Substitutions in an antibody against ribosomal protein uL18

The target is large ribosomal subunit protein uL18 from Candidatus Daviesbacteria: MKIRKRIVGTEKSPRLSVFRSSKHIYAQIIDDSQGKTLVSVSDLTISGKKTEKAYAVGKKLAEKAVKKKITEVIFDRGGFLYHGRITELAKGAREGGLKF

The starting antibody Fv, numbered sequentially along each chain, is: VH: EVQLVESGGGLVQPKGSLKLSCAASGFTFSSYYMNWVRQAPGKGLEWVARIDDKAYNYATYYADSVKDRFTISRDDSQSMLYLQMNNLKTEDTAMYYCVRLNVGSIPGPDPPPFDYWGQGTLVTVSA VL: DIQMTQSTSSLSASLGDRVTISCRASQDIDDDLNWYQQKPDGTVKVLIYYTDKLQSGVPSRFSGSGSGTDYSLTISNLEQEDIATYFCQQVFKTPYTFGGGTKLEIK

The two are predicted to dock like this:
């Protein structure tokens, strides 16, 4: 079990953290220097297929982040593999204006 | 061509120790997660352990059956994967496979995760 | 831990047959299901990954399907070289558990 974060964001490039269960996907942007969540989005209120919802979560997270002047992040897949809903979330986040 | 070559298997007594090695070539070893999978004689496949890359601080994961007895480790400079096995039991008798885990990339194709397997090294735990 | 069940441990079929091997997960694994072929000499190869994706170099007579908890591997037009044991594996979360295997024999 991990004792500390494997991927660490900075104040200028905070960490985009992803978590998925079998039914839902969650994303947040974290300032690791302060241990503070800056933005968060989940698919709990979004309709559609799991992959479509994952894309929407990524895009919505990015749009909220850009409004707070956050445009660069370090993508943290949270130990999950880059496929399926994780990649769809990443696509949405890039389309919504995040750079990584 | 990707190659994974296991070594270090052999005969060992219960409560003994053994260290397995896997030499990797033909790919950028440091970019992949690595695993051990085992198969007891006449039985099915059992996932044993995973070790992540440097970006995830070489985090390790273990099957409950080996937790606290086995330690997975890697040396990226030598492209080597290891499995230190302590307090061995007869149940640990198996062929041990070194297996690459392709984590993918963004953007990138959707790759097979457990895409390359070694030929295995046999561990026999017998009184 | 996620339990993976292959209810059929051994299967006999004739050359040219269509064979289906089942695999059930104890929970929804979001299509994160792989199929492996183990030849009698012990060599293991991935055939299908993420439910229905065919690995490069694997004949198109192999296919995979399923969703949620229920998955299957289909071999159409069975050939002699397909004599092997077939394992499913979930790759949704650690521990990455395997099914018990299905040994395929030619009549």
């Amino acid at each position: 079990m991990k004792i500390r974060k494997r991927i660490v964001g900075t104040e200028k490039s905070p960490r985009l953290s992803v978590f998925r269960s079998s039914k839902h996907i969650y994303a947040q942007i974290i300032d690791d220097s302060q241990g503070k969540t800056l933005v968060s989005v989940s698919d709990l209120t979004i309709s559609g297929k799991k992959t479509e919802k994952a894309y929407a979560v990524g895009k919505k997270l990015a749009e909220k982040a850009v409004k707070k002047k956050i445009t660069e992040v370090i993508f943290d897949r949270g130990g999950f593999l880059y496929h399926g809903r994780i990649t769809e979330l990443a696509k949405g986040a890039r389309e919504g204006g995040l750079k990584f | 061509e990707v190659q994974l070559v296991e070594s270090g298997g052999g005969l060992v007594q219960p409560k003994g120790s053994l260290k397995l090695s896997c030499a990797a070539s033909g790919f950028t070893f440091s970019s992949y997660y690595m695993n051990w999978v085992r198969q007891a004689p006449g039985k099915g496949l059992e996932w044993v352990a995973r070790i992540d890359d440097k970006a995830y601080n070489y985090a390790t994961y273990y099957a409950d059956s080996v937790k606290d007895r086995f330690t997975i480790s890697r040396d990226d400079s030598q492209s080597m994967l290891y499995l230190q096995m302590n307090n061995l039991k007869t149940e640990d008798t198996a062929m041990y496979y070194c297996v690459r885990l392709n984590v993918g990339s963004i953007p990138g194709p959707d790759p097979p995760p457990f895409d390359y397997w070694g030929q295995g090294t046999l561990v026999t735990v017998s009184a | 831990d996620i339990q993976m069940t292959q209810s059929t441990s051994s299967l006999s079929a004739s050359l040219g047959d269509r064979v289906t091997i089942s695999c059930r997960a104890s929970q929804d694994i979001d299509d994160d299901l792989n199929w492996y072929q183990q030849k009698p000499d012990g060599t293991v190869k991935v055939l299908i990954y993420y439910t229905d994706k065919l690995q490069s170099g694997v004949p198109s007579r192999f296919s995979g399907s399923g969703s949620g908890t229920d998955y299957s591997l289909t071999i159409s037009n069975l050939e002699q070289e397909d004599i092997a044991t077939y394992f499913c594996q979930q790759v949704f979360k650690t521990p990455y558990t395997f099914g018990g295997g299905t040994k395929l024999e030619i009549k």

All structures and binding changes here are computational predictions, not experimental observations.

Problem: Heavy Tyr33 in CDR-H1 packs against and hydrogen-bonds to target Arg77. Where does Tyr33→Leu stand relative to the starting design?

Solution: Ahead in predicted binding, so it becomes the incumbent. Leucine only grazes Arg77, while heavy Arg50 approaches that like charge and hydrogen-bonds to the target's Gly79 backbone. The smaller side chain may let its neighbours settle.

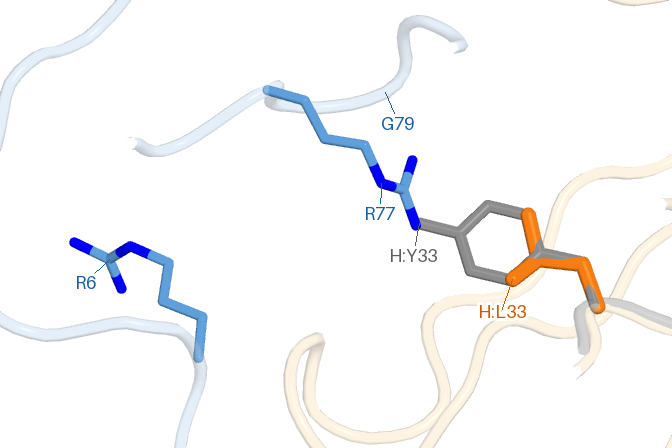
Heavy Tyr33→Leu near target Arg77 and Gly79, with the old side chain gray, the new orange and target residues blue. The close-ups each come from a single predicted structure, whose polar contacts are dashed; the discussion ignores those that don't recur across predictions.

Problem: Heavy Val103 in CDR-H3 packs against target Arg77 and Leu81 and shares a backbone hydrogen bond with Tyr82. Is Val103→Ala a good or bad idea?

Solution: A bad idea here: predicted binding drops sharply, and the model cannot place the antibody reliably. This incumbent may depend on valine's packing.

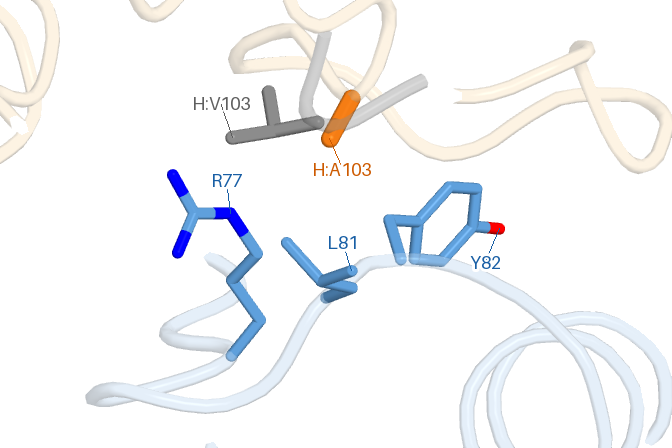
Heavy Val103→Ala with target Arg77, Leu81 and Tyr82.

Problem: Heavy Ile106 in CDR-H3 lies against target Phe75, Tyr82, Thr87, Ala90 and Phe100. Does the antibody bind better with Ile106→Val?

Solution: No, it is predicted to bind worse. Valine loses both phenylalanines, probably because it is too short to fill this hydrophobic patch.

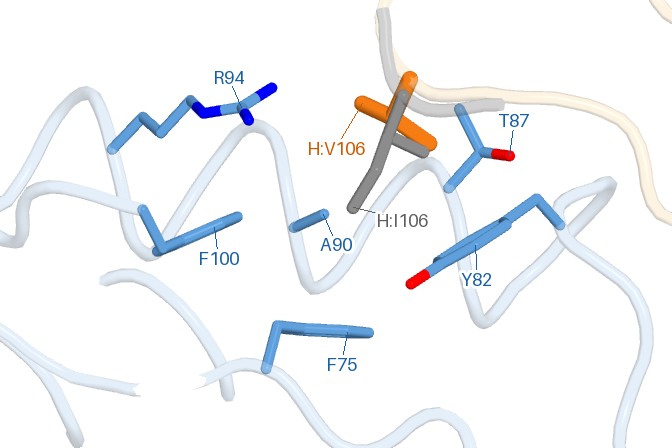
Heavy Ile106→Val with target Phe75, Tyr82 and Phe100.

Problem: In CDR-H3, heavy Ser105 brushes target Tyr82 and heavy Asp110 rests on His83. Does Ser105→Asn/Asp110→Tyr improve recognition?

Solution: No, predicted recognition worsens greatly, leaving no dependable complex. The larger side chains may crowd the loop, but neither can be singled out.

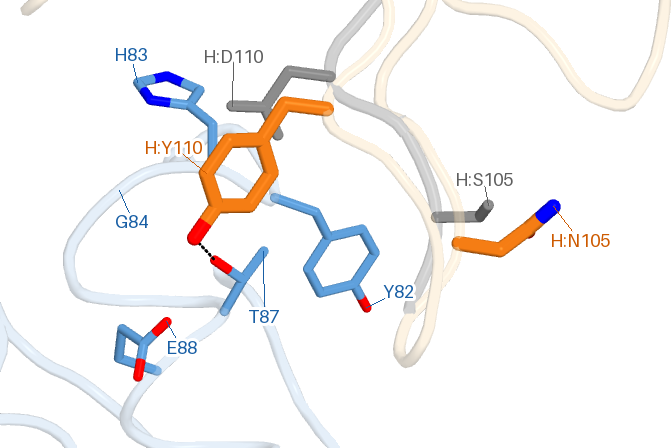
Heavy Ser105→Asn/Asp110→Tyr near target Tyr82 and His83.

Problem: Heavy Pro107 in CDR-H3 grazes target Arg94. Light Asp28 in CDR-L1 contacts target Ser22 and forms a salt bridge with Lys50. What does Pro107→Ile/Asp28→Asn do to affinity?

Solution: It reduces predicted affinity. Isoleucine packs against Arg94, but heavy Ile106 loses its backbone hydrogen bond there, and asparagine hardly reaches Ser22 or Lys50. The missing salt bridge is a plausible, unisolated cause.

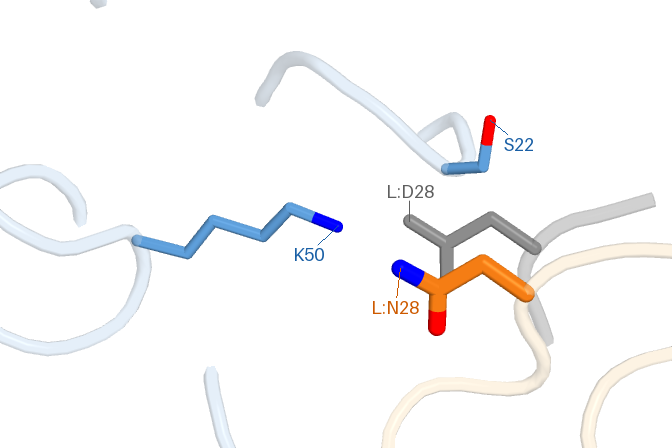
Light Asp28→Asn with target Ser22 and Lys50.

Problem: Heavy Tyr56 in CDR-H2 packs against target Ile7, Arg77 and Gly78, hydrogen-bonding to Asp76 and the Arg77 backbone. Is binding impaired by Tyr56→Arg?

Solution: Yes, severely in the prediction, which finds no convincing placement. Arginine probably cannot replace the ring's packing, and brings positive charge to an already basic surface.

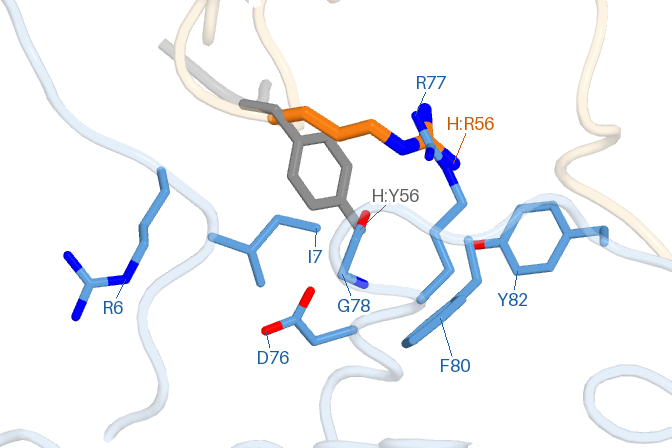
Heavy Tyr56→Arg, laid onto the earlier design's pose, near target Ile7, Asp76 and Arg77.

Problem: Light Tyr50 in CDR-L2 leans on target His83. Where does Tyr50→Leu stand against the incumbent?

Solution: Behind it in predicted binding. Leucine still meets His83, and heavy Asp110 gains a hydrogen bond to target Thr87, so the contacts do not explain the loss. A flat ring may simply suit histidine better.

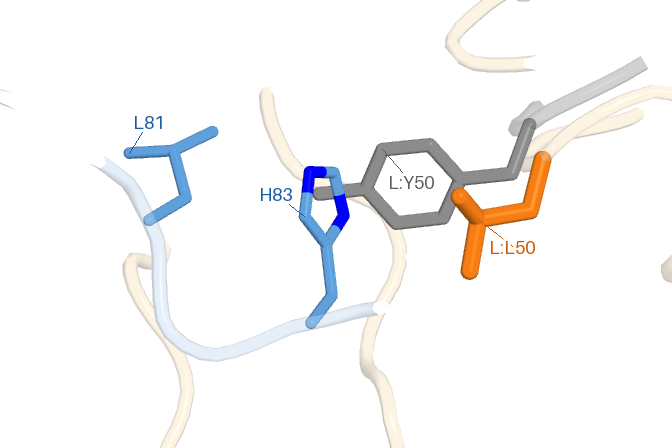
Light Tyr50→Leu with target Leu81 and His83.

Problem: Heavy Ala55 in CDR-H2 skims target Arg6 and Ile7, and light Tyr50 sits against His83. Is Ala55→Tyr/Tyr50→Val a good or bad idea?

Solution: A bad idea: predicted binding falls steeply, with no trustworthy complex. Losing the light-chain ring may contribute, as in the previous step, but so may the added heavy-chain bulk.

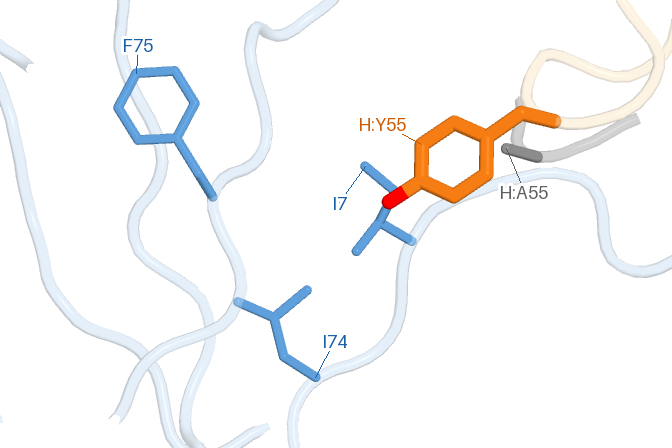
Heavy Ala55→Tyr near target Ile7, Ile74 and Phe75.

Problem: Light Phe92 in CDR-L3 covers target Arg20, Ser21 and Ser22, and its backbone hydrogen-bonds to Arg20. Does the antibody bind better with Phe92→Met?

Solution: No, modelled binding is worse. Methionine keeps the hydrogen bond but packs only against Ser22, to which light Asp28 loses its backbone bond. The broad ring apparently covers this stretch better.

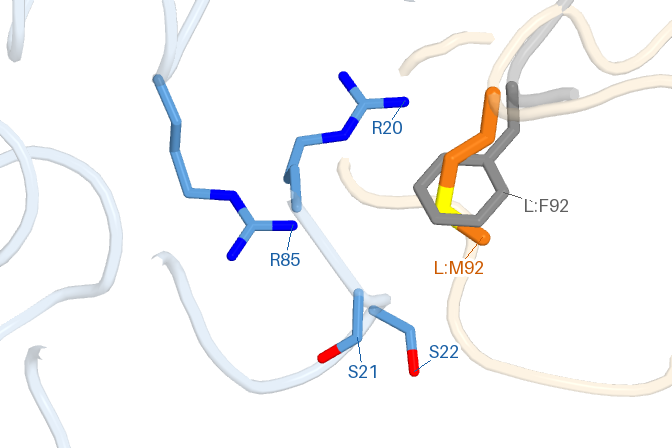
Light Phe92→Met with target Arg20, Ser21 and Ser22.

Problem: In CDR-H2, heavy Arg50 bonds to the target's Gly79 backbone and heavy Tyr56 spans Ile7 and Asp76 to Gly78. Does Arg50→Asp/Tyr56→Pro improve recognition?

Solution: No, computed recognition is far poorer, and the placement is uncertain. Aspartate might seem suited to nearby target Arg77, but the pair removes two interacting side chains, and proline may distort the loop.

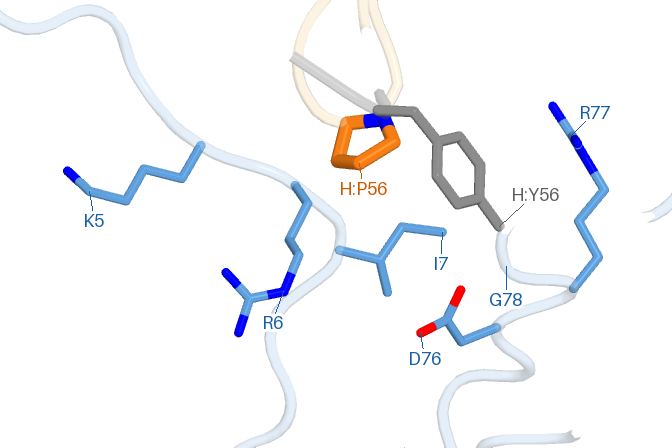
Heavy Tyr56→Pro, laid onto the earlier design's pose, near target Ile7, Arg77 and Gly78.

Problem: Heavy Tyr56 packs against target Ile7 and Arg77, and its neighbour Asn57 touches target Lys5. What does Tyr56→Leu/Asn57→Tyr do to affinity?

Solution: It greatly reduces predicted affinity, and no reliable complex emerges. Every step replacing Tyr56 has fared badly, suggesting that its ring and hydroxyl matter, though this pair cannot separate the causes.

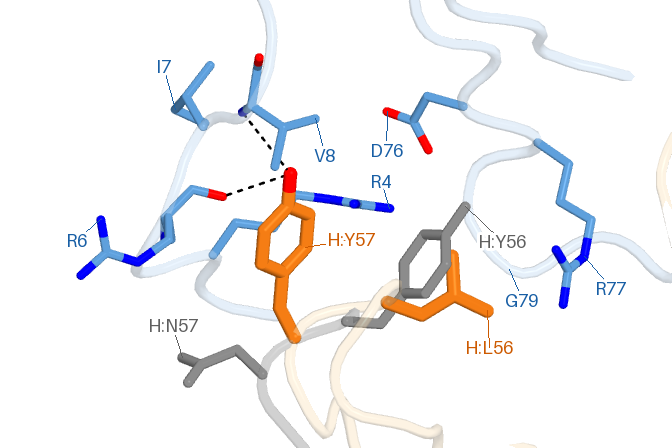
Heavy Tyr56→Leu/Asn57→Tyr near target Arg6, Ile7 and Arg77.

Problem: Heavy Asn57 touches target Lys5, and heavy Pro107 lies at the edge of target Arg94. Is binding impaired by Asn57→Tyr/Pro107→Asp?

Solution: Not at all; predicted binding is enhanced, and both substitutions enter the incumbent. Tyrosine packs along Lys5 and Arg6, and aspartate forms a salt bridge with Arg94, although heavy Ile106 loses its backbone bond there. Either substitution could supply the gain. Tolerance of Tyr57 here points to Leu56 as the previous step's likely trouble.

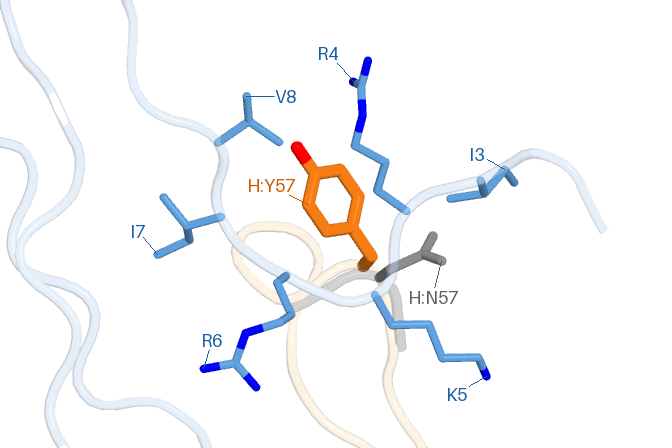
Heavy Asn57→Tyr with target Lys5, Arg6 and Ile7.

Problem: Heavy Val103 still packs against target Arg77 and Leu81. Where does Val103→Ala stand against the updated incumbent?

Solution: Ahead in predicted binding, and it is carried forward. Alanine gives up that packing but keeps the backbone bond to target Tyr82. Heavy Asp52 gains a salt bridge with Arg77, heavy Tyr56 hydrogen-bonds to Tyr82, and heavy Tyr57 reaches Ile7. The same substitution failed earlier, so Tyr57, Asp107 or both presumably steady the complex enough to exploit the freed space.

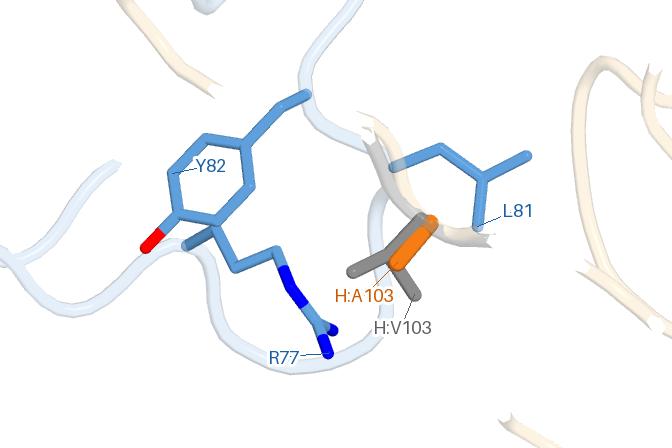
Heavy Val103→Ala beside target Arg77, Leu81 and Tyr82.

Problem: Heavy Arg50 hydrogen-bonds to the target's Gly79 backbone while lying near positively charged Arg77. Is Arg50→Ser a good or bad idea?

Solution: A bad idea: predicted binding plunges, with no well-defined placement. Arginine's reach to Gly79, or its support of neighbouring loops, seems to outweigh any repulsion.

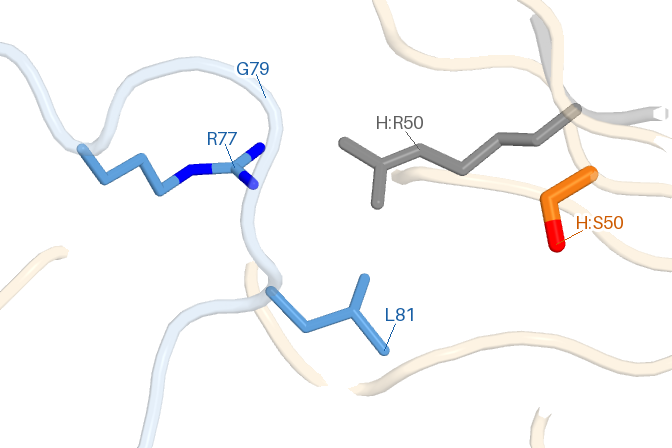
Heavy Arg50→Ser with target Arg77, Gly79 and Leu81.

Problem: Heavy Ala103 shares a backbone hydrogen bond with target Tyr82. Does the antibody bind better with Ala103→Ile?

Solution: No, it is predicted to bind far worse. Isoleucine packs against Arg77, Leu81 and Tyr82, but heavy Asp52 loses its salt bridge, heavy Tyr56 its bond to Tyr82, and heavy framework Tyr61 its contact with target Gly79. In this background, bulk appears to displace more valuable interactions.

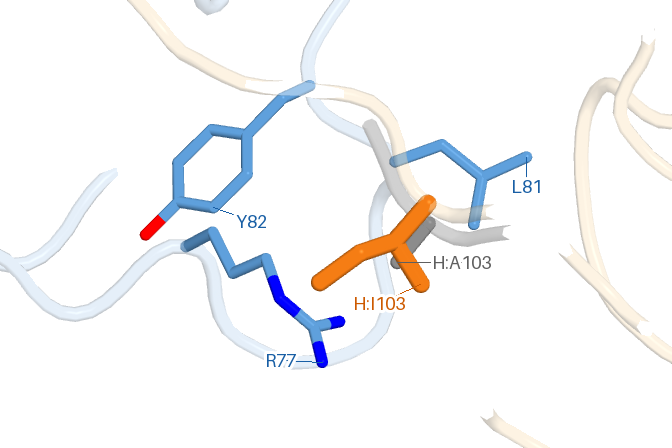
Heavy Ala103→Ile with target Arg77, Leu81 and Tyr82.

Problem: Light Gln55 in CDR-L2 makes no lasting target contact. Does Gln55→His improve recognition?

Solution: No; predicted recognition is essentially unaffected, and the incumbent stays. Histidine also remains clear of the target, which probably explains the tie.

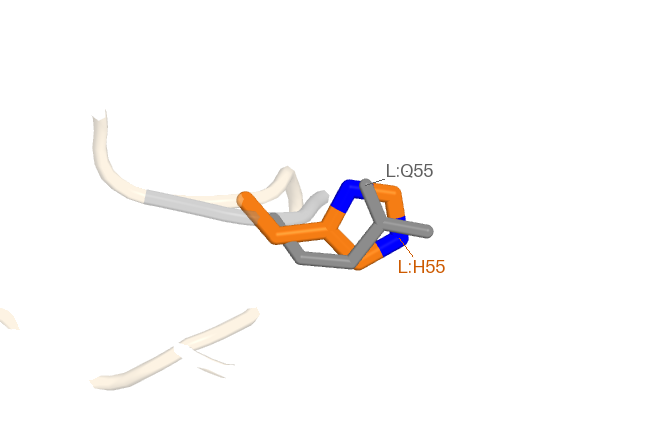
Light Gln55→His, with no target residue close enough to draw.

Problem: Light Asp28 forms a salt bridge with target Lys50 and a backbone hydrogen bond with Ser22. What does Asp28→Glu do to affinity?

Solution: It leaves predicted affinity about the same, so aspartate stays. Glutamate keeps both interactions, suggesting that charge matters more than length here.

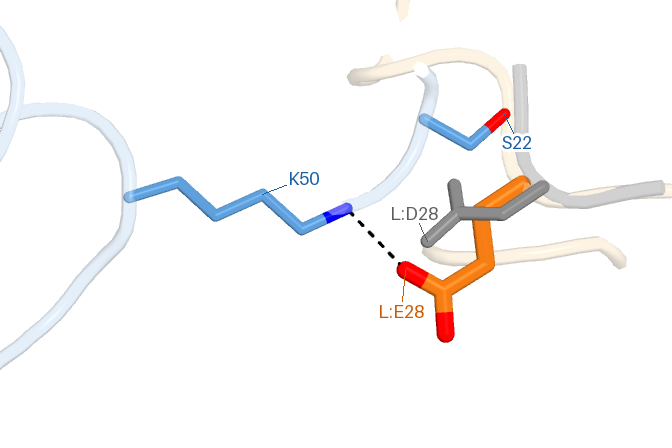
Light Asp28→Glu with target Ser22 and Lys50.

Problem: Heavy Ala55 just brushes target Ile7. Is binding impaired by Ala55→Gln?

Solution: No, predicted binding is preserved, though not improved, so alanine stays. Glutamine touches Ile7 just as faintly and seems to add nothing.

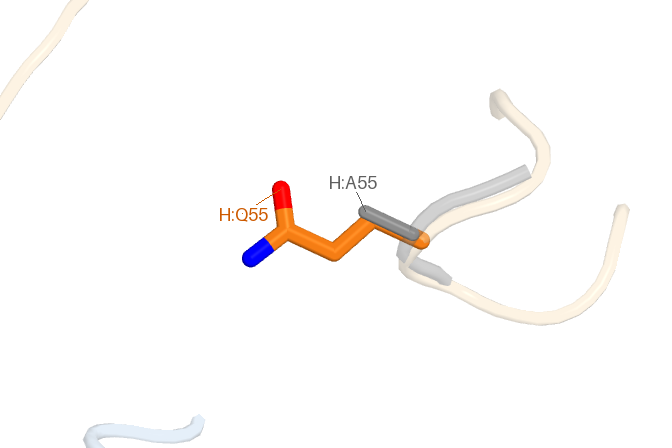
Heavy Ala55→Gln, with no target residue close enough to draw.

The best design carries heavy Tyr33→Leu/Asn57→Tyr/Val103→Ala/Pro107→Asp and the original light chain. It is predicted to bind far better than the start, with a confidently modelled interface: VH: EVQLVESGGGLVQPKGSLKLSCAASGFTFSSYLMNWVRQAPGKGLEWVARIDDKAYYYATYYADSVKDRFTISRDDSQSMLYLQMNNLKTEDTAMYYCVRLNAGSIDGPDPPPFDYWGQGTLVTVSA VL: DIQMTQSTSSLSASLGDRVTISCRASQDIDDDLNWYQQKPDGTVKVLIYYTDKLQSGVPSRFSGSGSGTDYSLTISNLEQEDIATYFCQQVFKTPYTFGGGTKLEIK

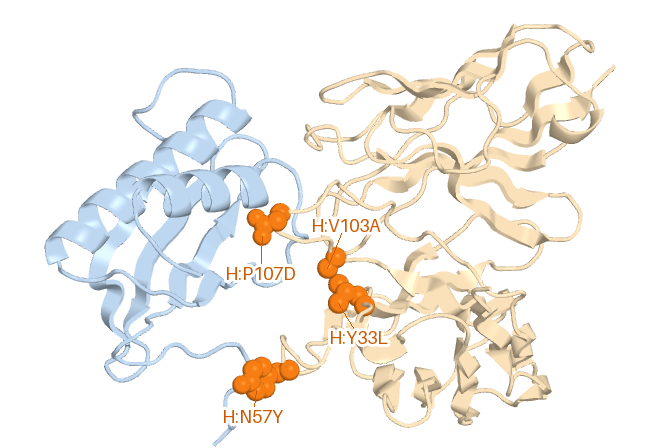
The final complex, target pale blue and antibody pale orange, with side chains that differ from the start as orange spheres.

The predictions favor acidic partners for this target's basic residues: heavy Asp52 for Arg77, heavy Asp107 for Arg94, and light Asp28, Asp30 and Asp32 for Lys50, Arg85 and Arg20. They favor aromatic rings at heavy 56 and 57 along target Lys5 to Ile7 and Arg77, at light 50 against His83, and at light 92 over Arg20 to Ser22. Heavy 106 needs isoleucine's reach toward Phe75 and Phe100, and heavy Arg50 its reach toward Gly79.

Near target Arg77, less bulk is favored: leucine at heavy 33 and, once Tyr57 and Asp107 are present, alanine at heavy 103, whose backbone pairs with Tyr82. The predictions argue against enlarging that alanine, replacing the key rings, or removing heavy Arg50 merely because it faces a like charge.